# Fitting a helix to the surface of GlpE

A binder for this site on the bacterial thiosulfate sulfurtransferase GlpE faced two kinds of chemistry at once. Target helices presented small and aromatic side chains, while neighbouring loops offered charges and exposed backbone. Burying nonpolar surface is generally favourable, but polar groups stripped of water need new partners.

Target sequence: MSTFKHLSVDQAQQLLQDDNCQIVDIRDQQSYSLNHIEGATHLHNENVAGFVDAADKNAPLIVYCYHGNSSQGAAQYFANQGFAEVYSMDGGFEQWRQLYPSVSDN

Starting minibinder, 85 residues: SKEEERLAKVRDAARRFDALAERAVKGVEGENYADMRQAVKEILALFFAYLPIFRPAEEASFPIQIFSLLDYIEKVKDENRRARQ

Backbone model:
């Protein structure tokens, strides 16, 4: 049984340079639309099951939220769903946006 | 059939979750934190009551929805705190 791992914002930035790294944002739609990490899939109640069914479970998965608290529980649930390498990003999007660029849906 | 009965229960859980999530959101947005906490407590009780009938996809989906709600609540509490400055 796998468990999630912690990942700093700096480590996340470095890991995302790998083409196979997946990243998901579990924040609310408004927060995601306003500003999010480039390449992040917004997960919500309508697409979570589809994401789990379709995703490459052997590729690394980064989960982030607002501060890095709720994403830990979310990351563990993805690990329980068979994702072999799951990370929760410490500091969340609030720390990311202080250090690295982000994108908007606008 | 038994699968039809299971799916009806899953739909019932989803309806109850949505109503409780709405209560939690209204509670935190209105700074009625007692209502918000009670709704969250009921959501957790609902999840564990229905857990035995979930298939893996539902088992993943509901916890993610719960964690997303908790993240939103934290965001709104931060916003409420800053507004009191």
């Amino acid at each position: 049984m796998s468990t999630f791992k912690h990942l700093s914002v700096d480590q996340a930035q470095q890991l995302l340079q790998d083409d196979n790294c997946q990243i998901v944002d579990i924040r609310d739609q408004q927060s995601y639309s306003l500003n999010h990490i480039e390449g992040a899939t917004h997960l919500h109640n309508e697409n979570v099951a589809g994401f789990v069914d379709a995703a490459d479970k052997n590729a690394p998965l980064i989960v982030y939220c607002y501060h890095g608290n709720s994403s830990q529980g979310a990351a563990q649930y993805f690990a329980n769903q068979g994702f072999a390498e799951v990370y929760s990003m410490d500091g969340g999007f609030e720390q990311w946006r202080q250090l690295y660029p982000s994108v908007s849906d606008n | 059939s038994k699968e039809e009965e299971r799916l009806a229960k899953v739909r019932d859980a989803a309806r109850r979750f949505d109503a409780l999530a709405e209560r939690a959101v209204k509670g935190v947005e209105g700074e009625n934190y007692a209502d918000m906490r009670q709704a969250v407590k009921e959501i957790l009780a609902l999840f564990f009551a229905y857990l035995p009938i979930f298939r893996p996809a539902e088992e993943a989906s509901f916890p993610i929805q719960i964690f997303s709600l908790l993240d939103y609540i934290e965001k709104v509490k931060d916003e409420n705190r800053r507004a009191r400055q």

All structures and binding outcomes here were estimated by computation, and none was measured. Each variant made one substitution in the best design so far, always in the binder's third helix.

## Along the target's helices and loops

The first substitution was I64L, at a binder isoleucine that rested against the target's V48, A74, Y77 and F78. The variant was predicted to bind more strongly than the starting design. Leucine kept V48 but exchanged the other partners for I26, L43 and H44. Branching one carbon farther from the backbone probably suited that patch better. I64L was carried forward.

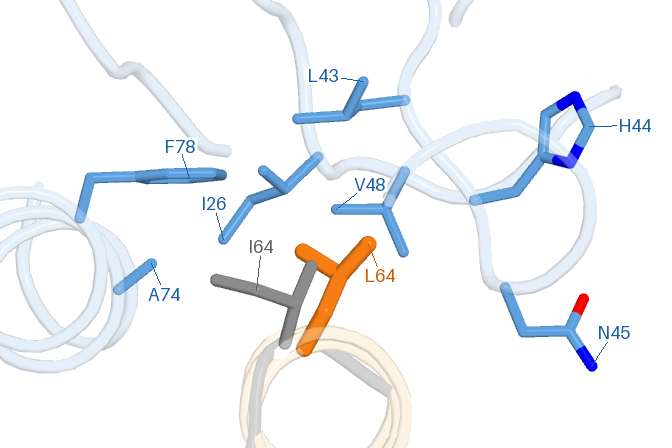
Substitution I64L near target I26, L43, H44 and V48, with the old side chain gray, the new one orange and the target's residues blue. These views use one predicted model apiece and draw its polar contacts as dashes; a bond that most other predictions lack is treated as absent in the text.

L70W enlarged a binder leucine that only grazed the target's S70. The change seemed to hurt predicted binding badly. Tryptophan settled against S70, but the backbone of the binder's D71 lost its hydrogen bond to that serine. The bulky ring may have disturbed the helix's close approach, and leucine was retained.

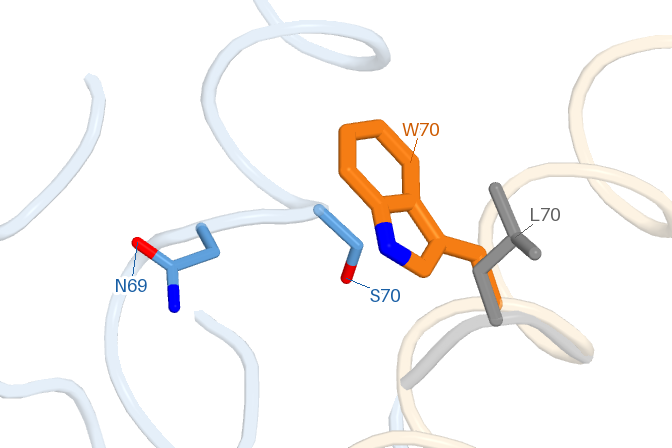
Substitution L70W beside target N69 and S70.

D78E lengthened a binder aspartate that hydrogen-bonded to the target's H67. In the model, this variant fell far short of the best design so far. Glutamate found no lasting contact with the target. The charge was unchanged, so the extra methylene probably put the carboxylate in a less suitable place. Aspartate stayed.

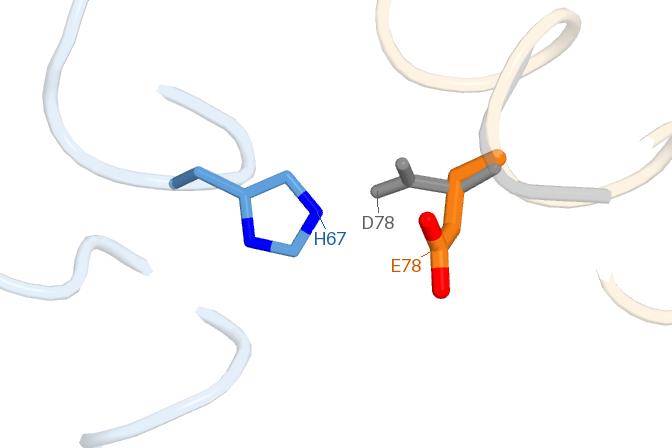
Substitution D78E near target H67.

F67L replaced a binder ring lying over the target's G73 and A74, at a residue whose backbone hydrogen-bonded to S70. It likely made a much looser binder. Leucine preserved these contacts, although the binder's P63 came away from the target's Y77. Glycine and alanine leave a helix surface open, and a broad ring plausibly covered it better, so phenylalanine was kept.

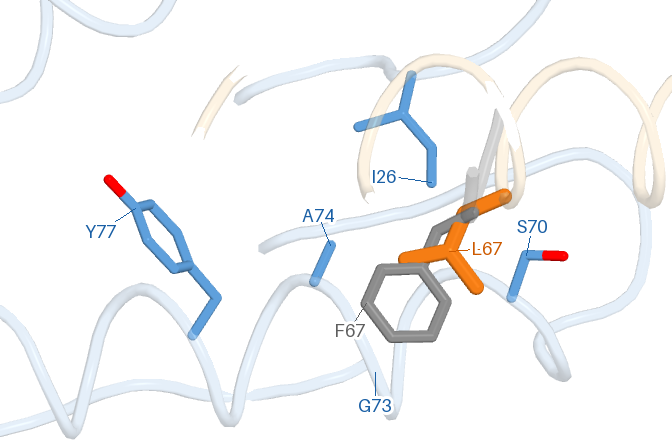
Substitution F67L with target S70, G73, A74 and Y77.

E74D shortened a binder glutamate that touched the target's H67 and N69 and hydrogen-bonded to the latter. The variant was expected to bind more strongly than the best design so far. Aspartate lay against H67 and hydrogen-bonded to it, while the binder's D78 gave up its own bond to that histidine. The shorter acid may have been a better-placed partner, enough to offset the new proximity of two positive charges, binder R82 and target R97. E74D joined I64L.

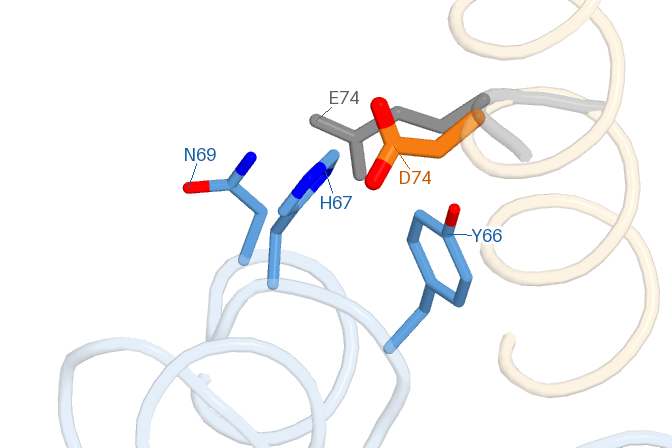
Substitution E74D beside target Y66, H67 and N69.

K75N removed a binder lysine that formed a salt bridge with the target's D28, hydrogen-bonded to S31 and lay along Y66. The change appeared very damaging to predicted binding. No reliable bound arrangement emerged, so new contacts could not be assigned. Asparagine presumably lacked the reach and charge to serve those partners, and lysine remained.

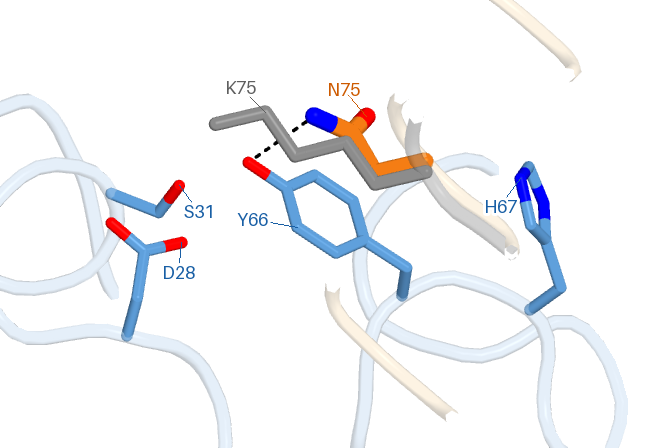
Substitution K75N with target D28, S31, Y66 and H67.

## The rim around the target's Y77 and N45

P63V exchanged a binder proline that leaned on the target's Y77. The variant outperformed the best design so far in the predictions. Valine still met Y77, and the binder's S61 gained a hydrogen bond to the backbone of target N45. Proline constrains the chain and lacks an amide hydrogen, so replacing it may have let this segment settle more favourably. P63V was carried forward with I64L and E74D.

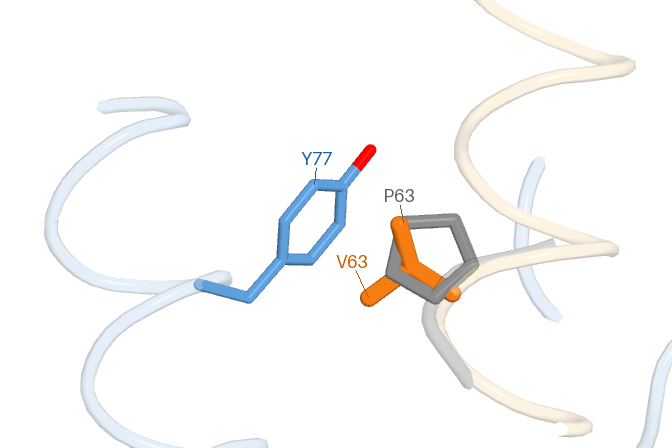
Substitution P63V beside target Y77.

Q65H altered a binder glutamine resting against the target's N45. It likely made the binder neither tighter nor looser. Histidine occupied the same contact, suggesting that either polar side chain could serve, and the substitution was not adopted.

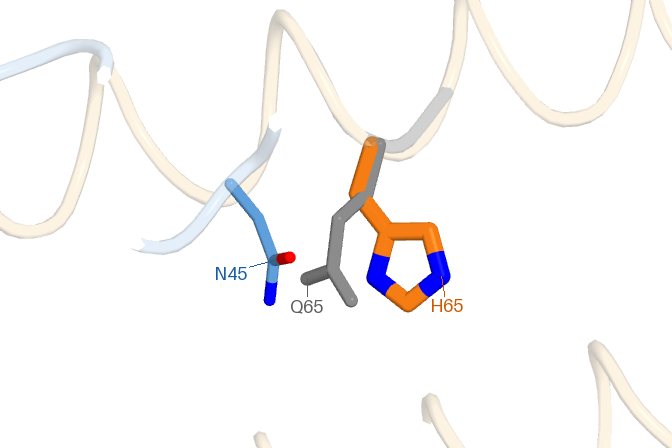
Substitution Q65H beside target N45.

E59M removed the charge from a binder residue that just brushed the target's Y77. Predicted binding was about as strong as that of the best design so far. Methionine also only skimmed the ring, although the binder's A60 picked up target A49. Position 59 was probably too peripheral for added hydrophobicity to pay, and glutamate stayed.

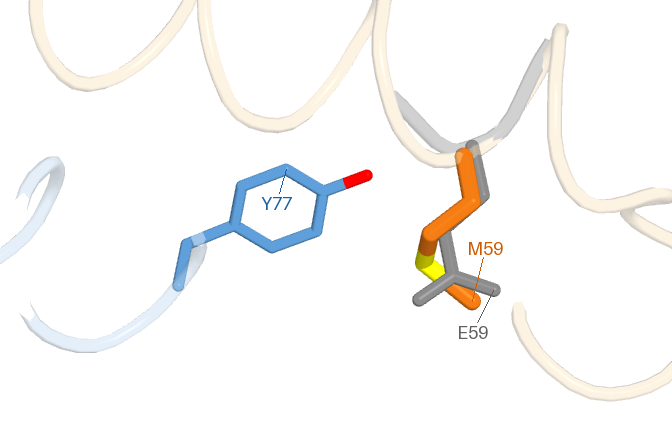
Substitution E59M near target Y77.

P56V replaced another binder proline, one in only glancing contact with the target's Y77. The change seemed to do nothing for predicted binding. Valine lightly touched Y77 and Q81, apparently too far out to matter as it had at position 63. It was not kept.

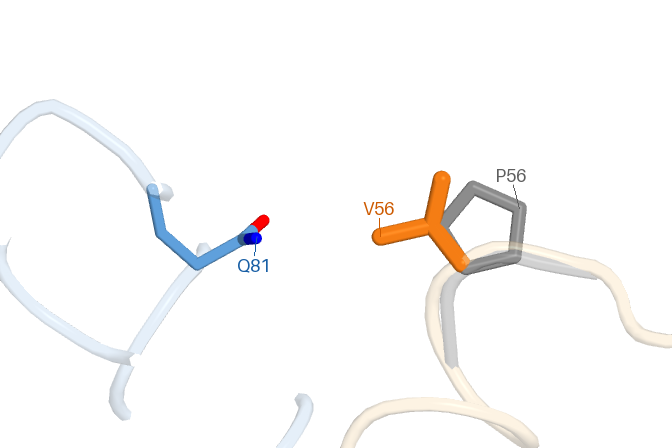
Substitution P56V near target Q81.

## The surface around the target's I26 and V48

L64P put proline in place of the binder leucine nestled among the target's I26, L43, H44 and V48. The modelled variant greatly underperformed the best design so far. The binder sat differently on the target, and proline made no consistent contact. Both the missing leucine surface and the backbone constraint could have contributed. Leucine was retained.

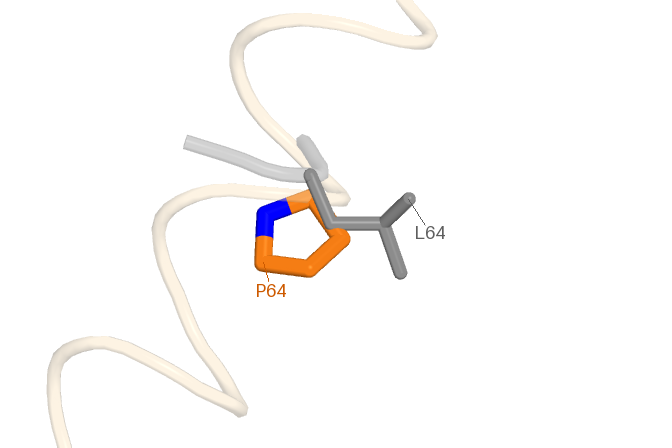
Substitution L64P, with the old binder laid onto the new pose and no target residue close enough to be drawn.

L64Y offered the same target residues a larger, aromatic side chain. It likely loosened binding considerably. Tyrosine kept leucine's partners, added N45 and hydrogen-bonded to the backbone of L43. Elsewhere, binder A60 reached target A49, while binder S61 no longer lay against N45. The added contacts did not explain the decline, though the ring may have been too large for a comfortable fit. Leucine again stayed.

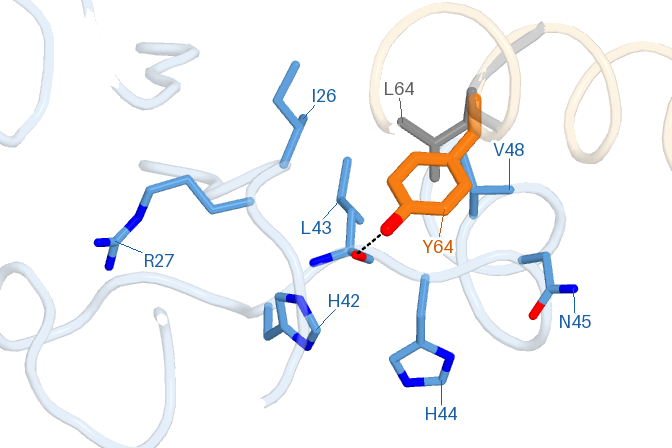
Substitution L64Y among target I26, L43, H44, N45 and V48.

A60L enlarged a binder alanine that sat against the target's Y77. The variant appeared to bind about as strongly as the best design so far in the calculations. Leucine spread across V48, A49, V52 and Y77, and the binder's E59 now touched and hydrogen-bonded to Y77. There was evidently room here, but filling it brought no clear gain, so alanine remained.

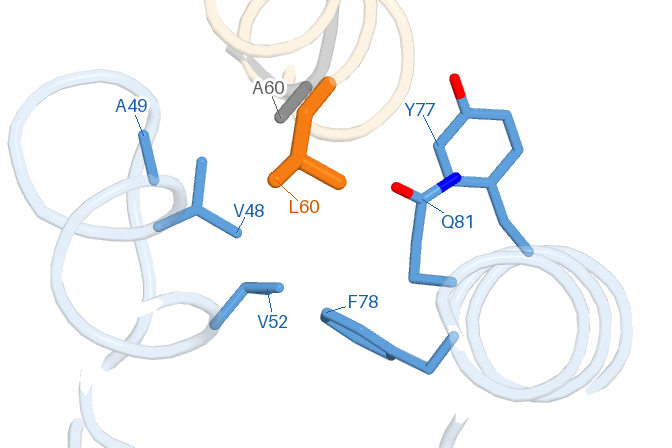
Substitution A60L with target V48, A49, V52 and Y77.

S68I replaced a binder serine that hydrogen-bonded to the backbone of the target's I26. The change seemed to harm predicted binding severely. Isoleucine touched H44 instead, while binder L64 lost its contact with I26 and binder S61 no longer rested on N45. The branched side chain could not replace the hydroxyl's bond and probably crowded its neighbours too. Serine was kept.

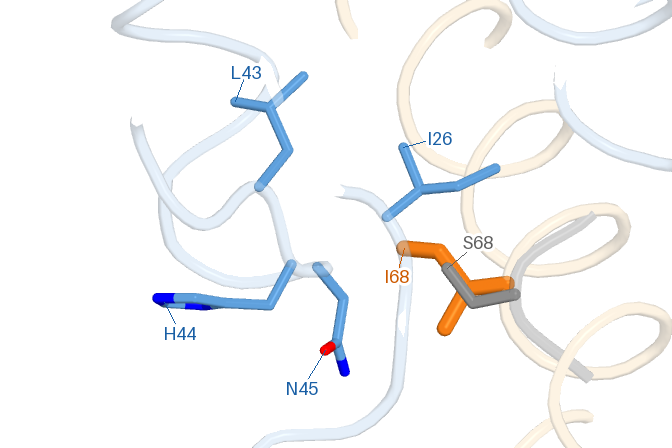
Substitution S68I near target I26, L43, H44 and N45.

## The target's Y66 loop and the outer rim

D71E extended a binder aspartate that fitted against the target's C65 and Y66 and hydrogen-bonded to the Y66 backbone. The variant was computed to perform far below the best design so far, and the model offered no dependable placement for it. A backbone partner has little freedom to move aside, so the longer acid may have overshot it. Aspartate was retained.

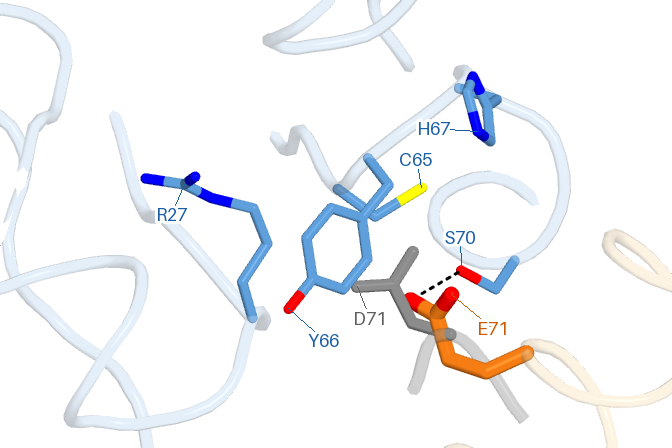
Substitution D71E with target R27, C65, Y66, H67 and S70.

E59Y placed an aromatic ring where the binder's glutamate had scarcely reached the target's Y77. It likely left binding strength about the same. Tyrosine made fuller contact with Y77, while binder A60 switched from Y77 to target A49. One contact may simply have replaced another, and the substitution was set aside.

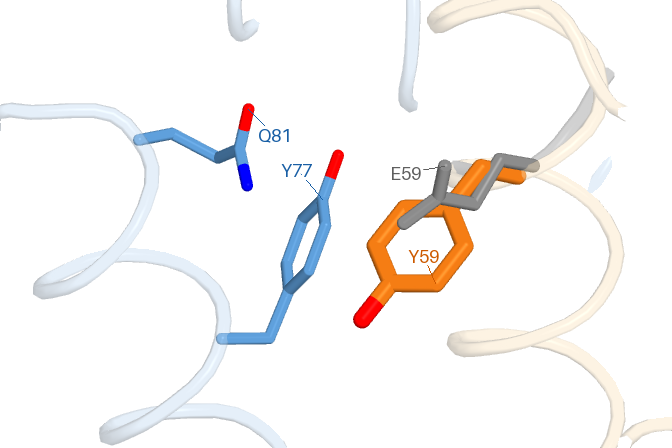
Substitution E59Y near target Y77 and Q81.

A60R introduced a long, charged side chain at the binder alanine beside the target's Y77. Its predicted binding roughly matched that of the best design so far. Arginine lay across A49, V52, Y77 and Q81, formed a salt bridge with D53 and hydrogen-bonded to Q81. Binder E59 also gained a hydrogen bond to Y77. As with leucine, the cost of ordering a larger side chain may have cancelled the benefit, and alanine stayed.

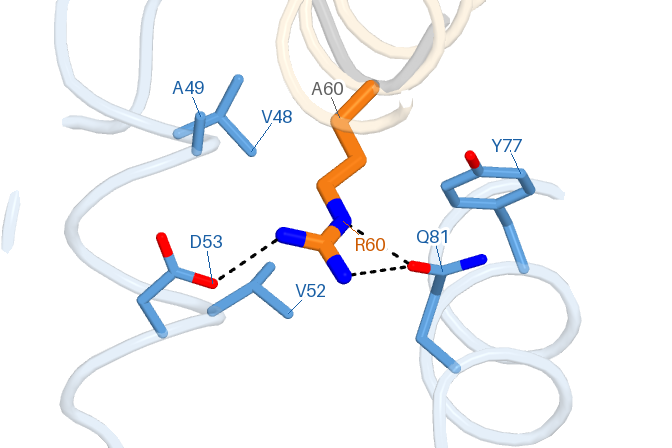
Substitution A60R with target A49, V52, D53, Y77 and Q81.

K75D reversed the charge of the binder lysine that engaged the target's D28, S31 and Y66. The change looked highly unfavourable for predicted binding. Aspartate kept only Y66, while binder Y72 lost target D28 and binder D74 lost target H67. Together with the asparagine result, this suggested a need for length and positive charge, with repulsion from D28 a possible extra penalty here. Lysine remained.

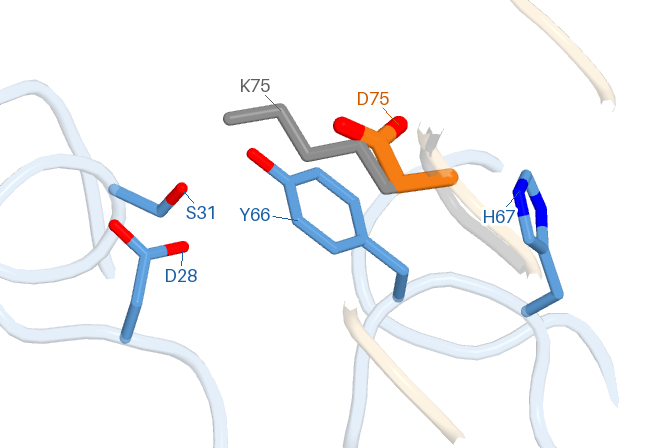
Substitution K75D with target D28, S31, Y66 and H67.

Q65R added a positive charge at the binder glutamine lying against the target's N45. The variant was predicted to perform like the best design so far. Arginine maintained the N45 contact, and binder A60 also touched target V48. As with histidine, the identity of this polar side chain seemed to matter little, and glutamine was kept.

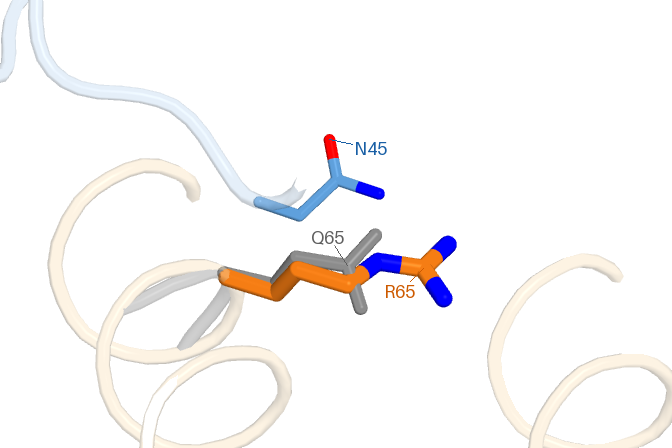
Substitution Q65R beside target N45.

## The interface as a whole

The best design overall combined I64L, E74D and P63V. It was predicted to bind far better than the starting design, with a confidently modelled interface.

Final sequence: SKEEERLAKVRDAARRFDALAERAVKGVEGENYADMRQAVKEILALFFAYLPIFRPAEEASFVLQIFSLLDYIDKVKDENRRARQ

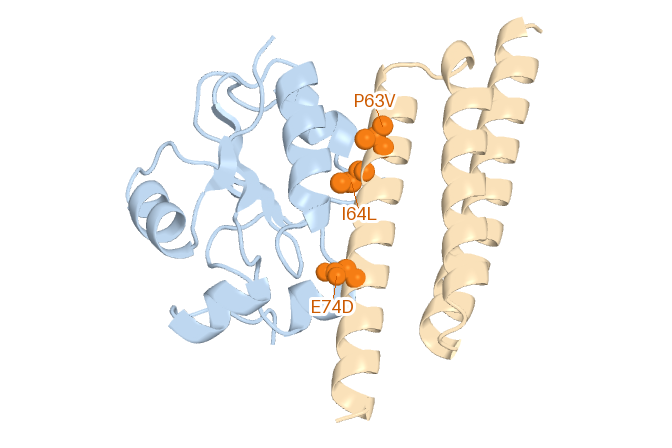
The whole final complex, with the target pale blue, the binder pale orange and the side chains that differ from the start as orange spheres.

The predictions favoured a nonpolar core of carefully matched shapes. At binder position 64, leucine suited the target's I26, L43, H44 and V48 better than isoleucine, proline or tyrosine. Binder position 67 called for phenylalanine over target G73 and A74, and position 63 preferred valine to proline beside target Y77.

At the target's loops, the models favoured polar groups of the proper length: binder S68 for the I26 backbone, binder D71 for the Y66 backbone, binder D74 and D78 beside H67, and binder K75 reaching D28 and S31. They argued against glutamate in place of those aspartates, a short neutral or acidic residue at 75, isoleucine at 68 and tryptophan at 70. Binder positions 56, 59, 60 and 65 tolerated the substitutions tried without a predicted gain, even when contacts were added. The predictions rewarded accurate fit in the core and at the loops more than a broader footprint.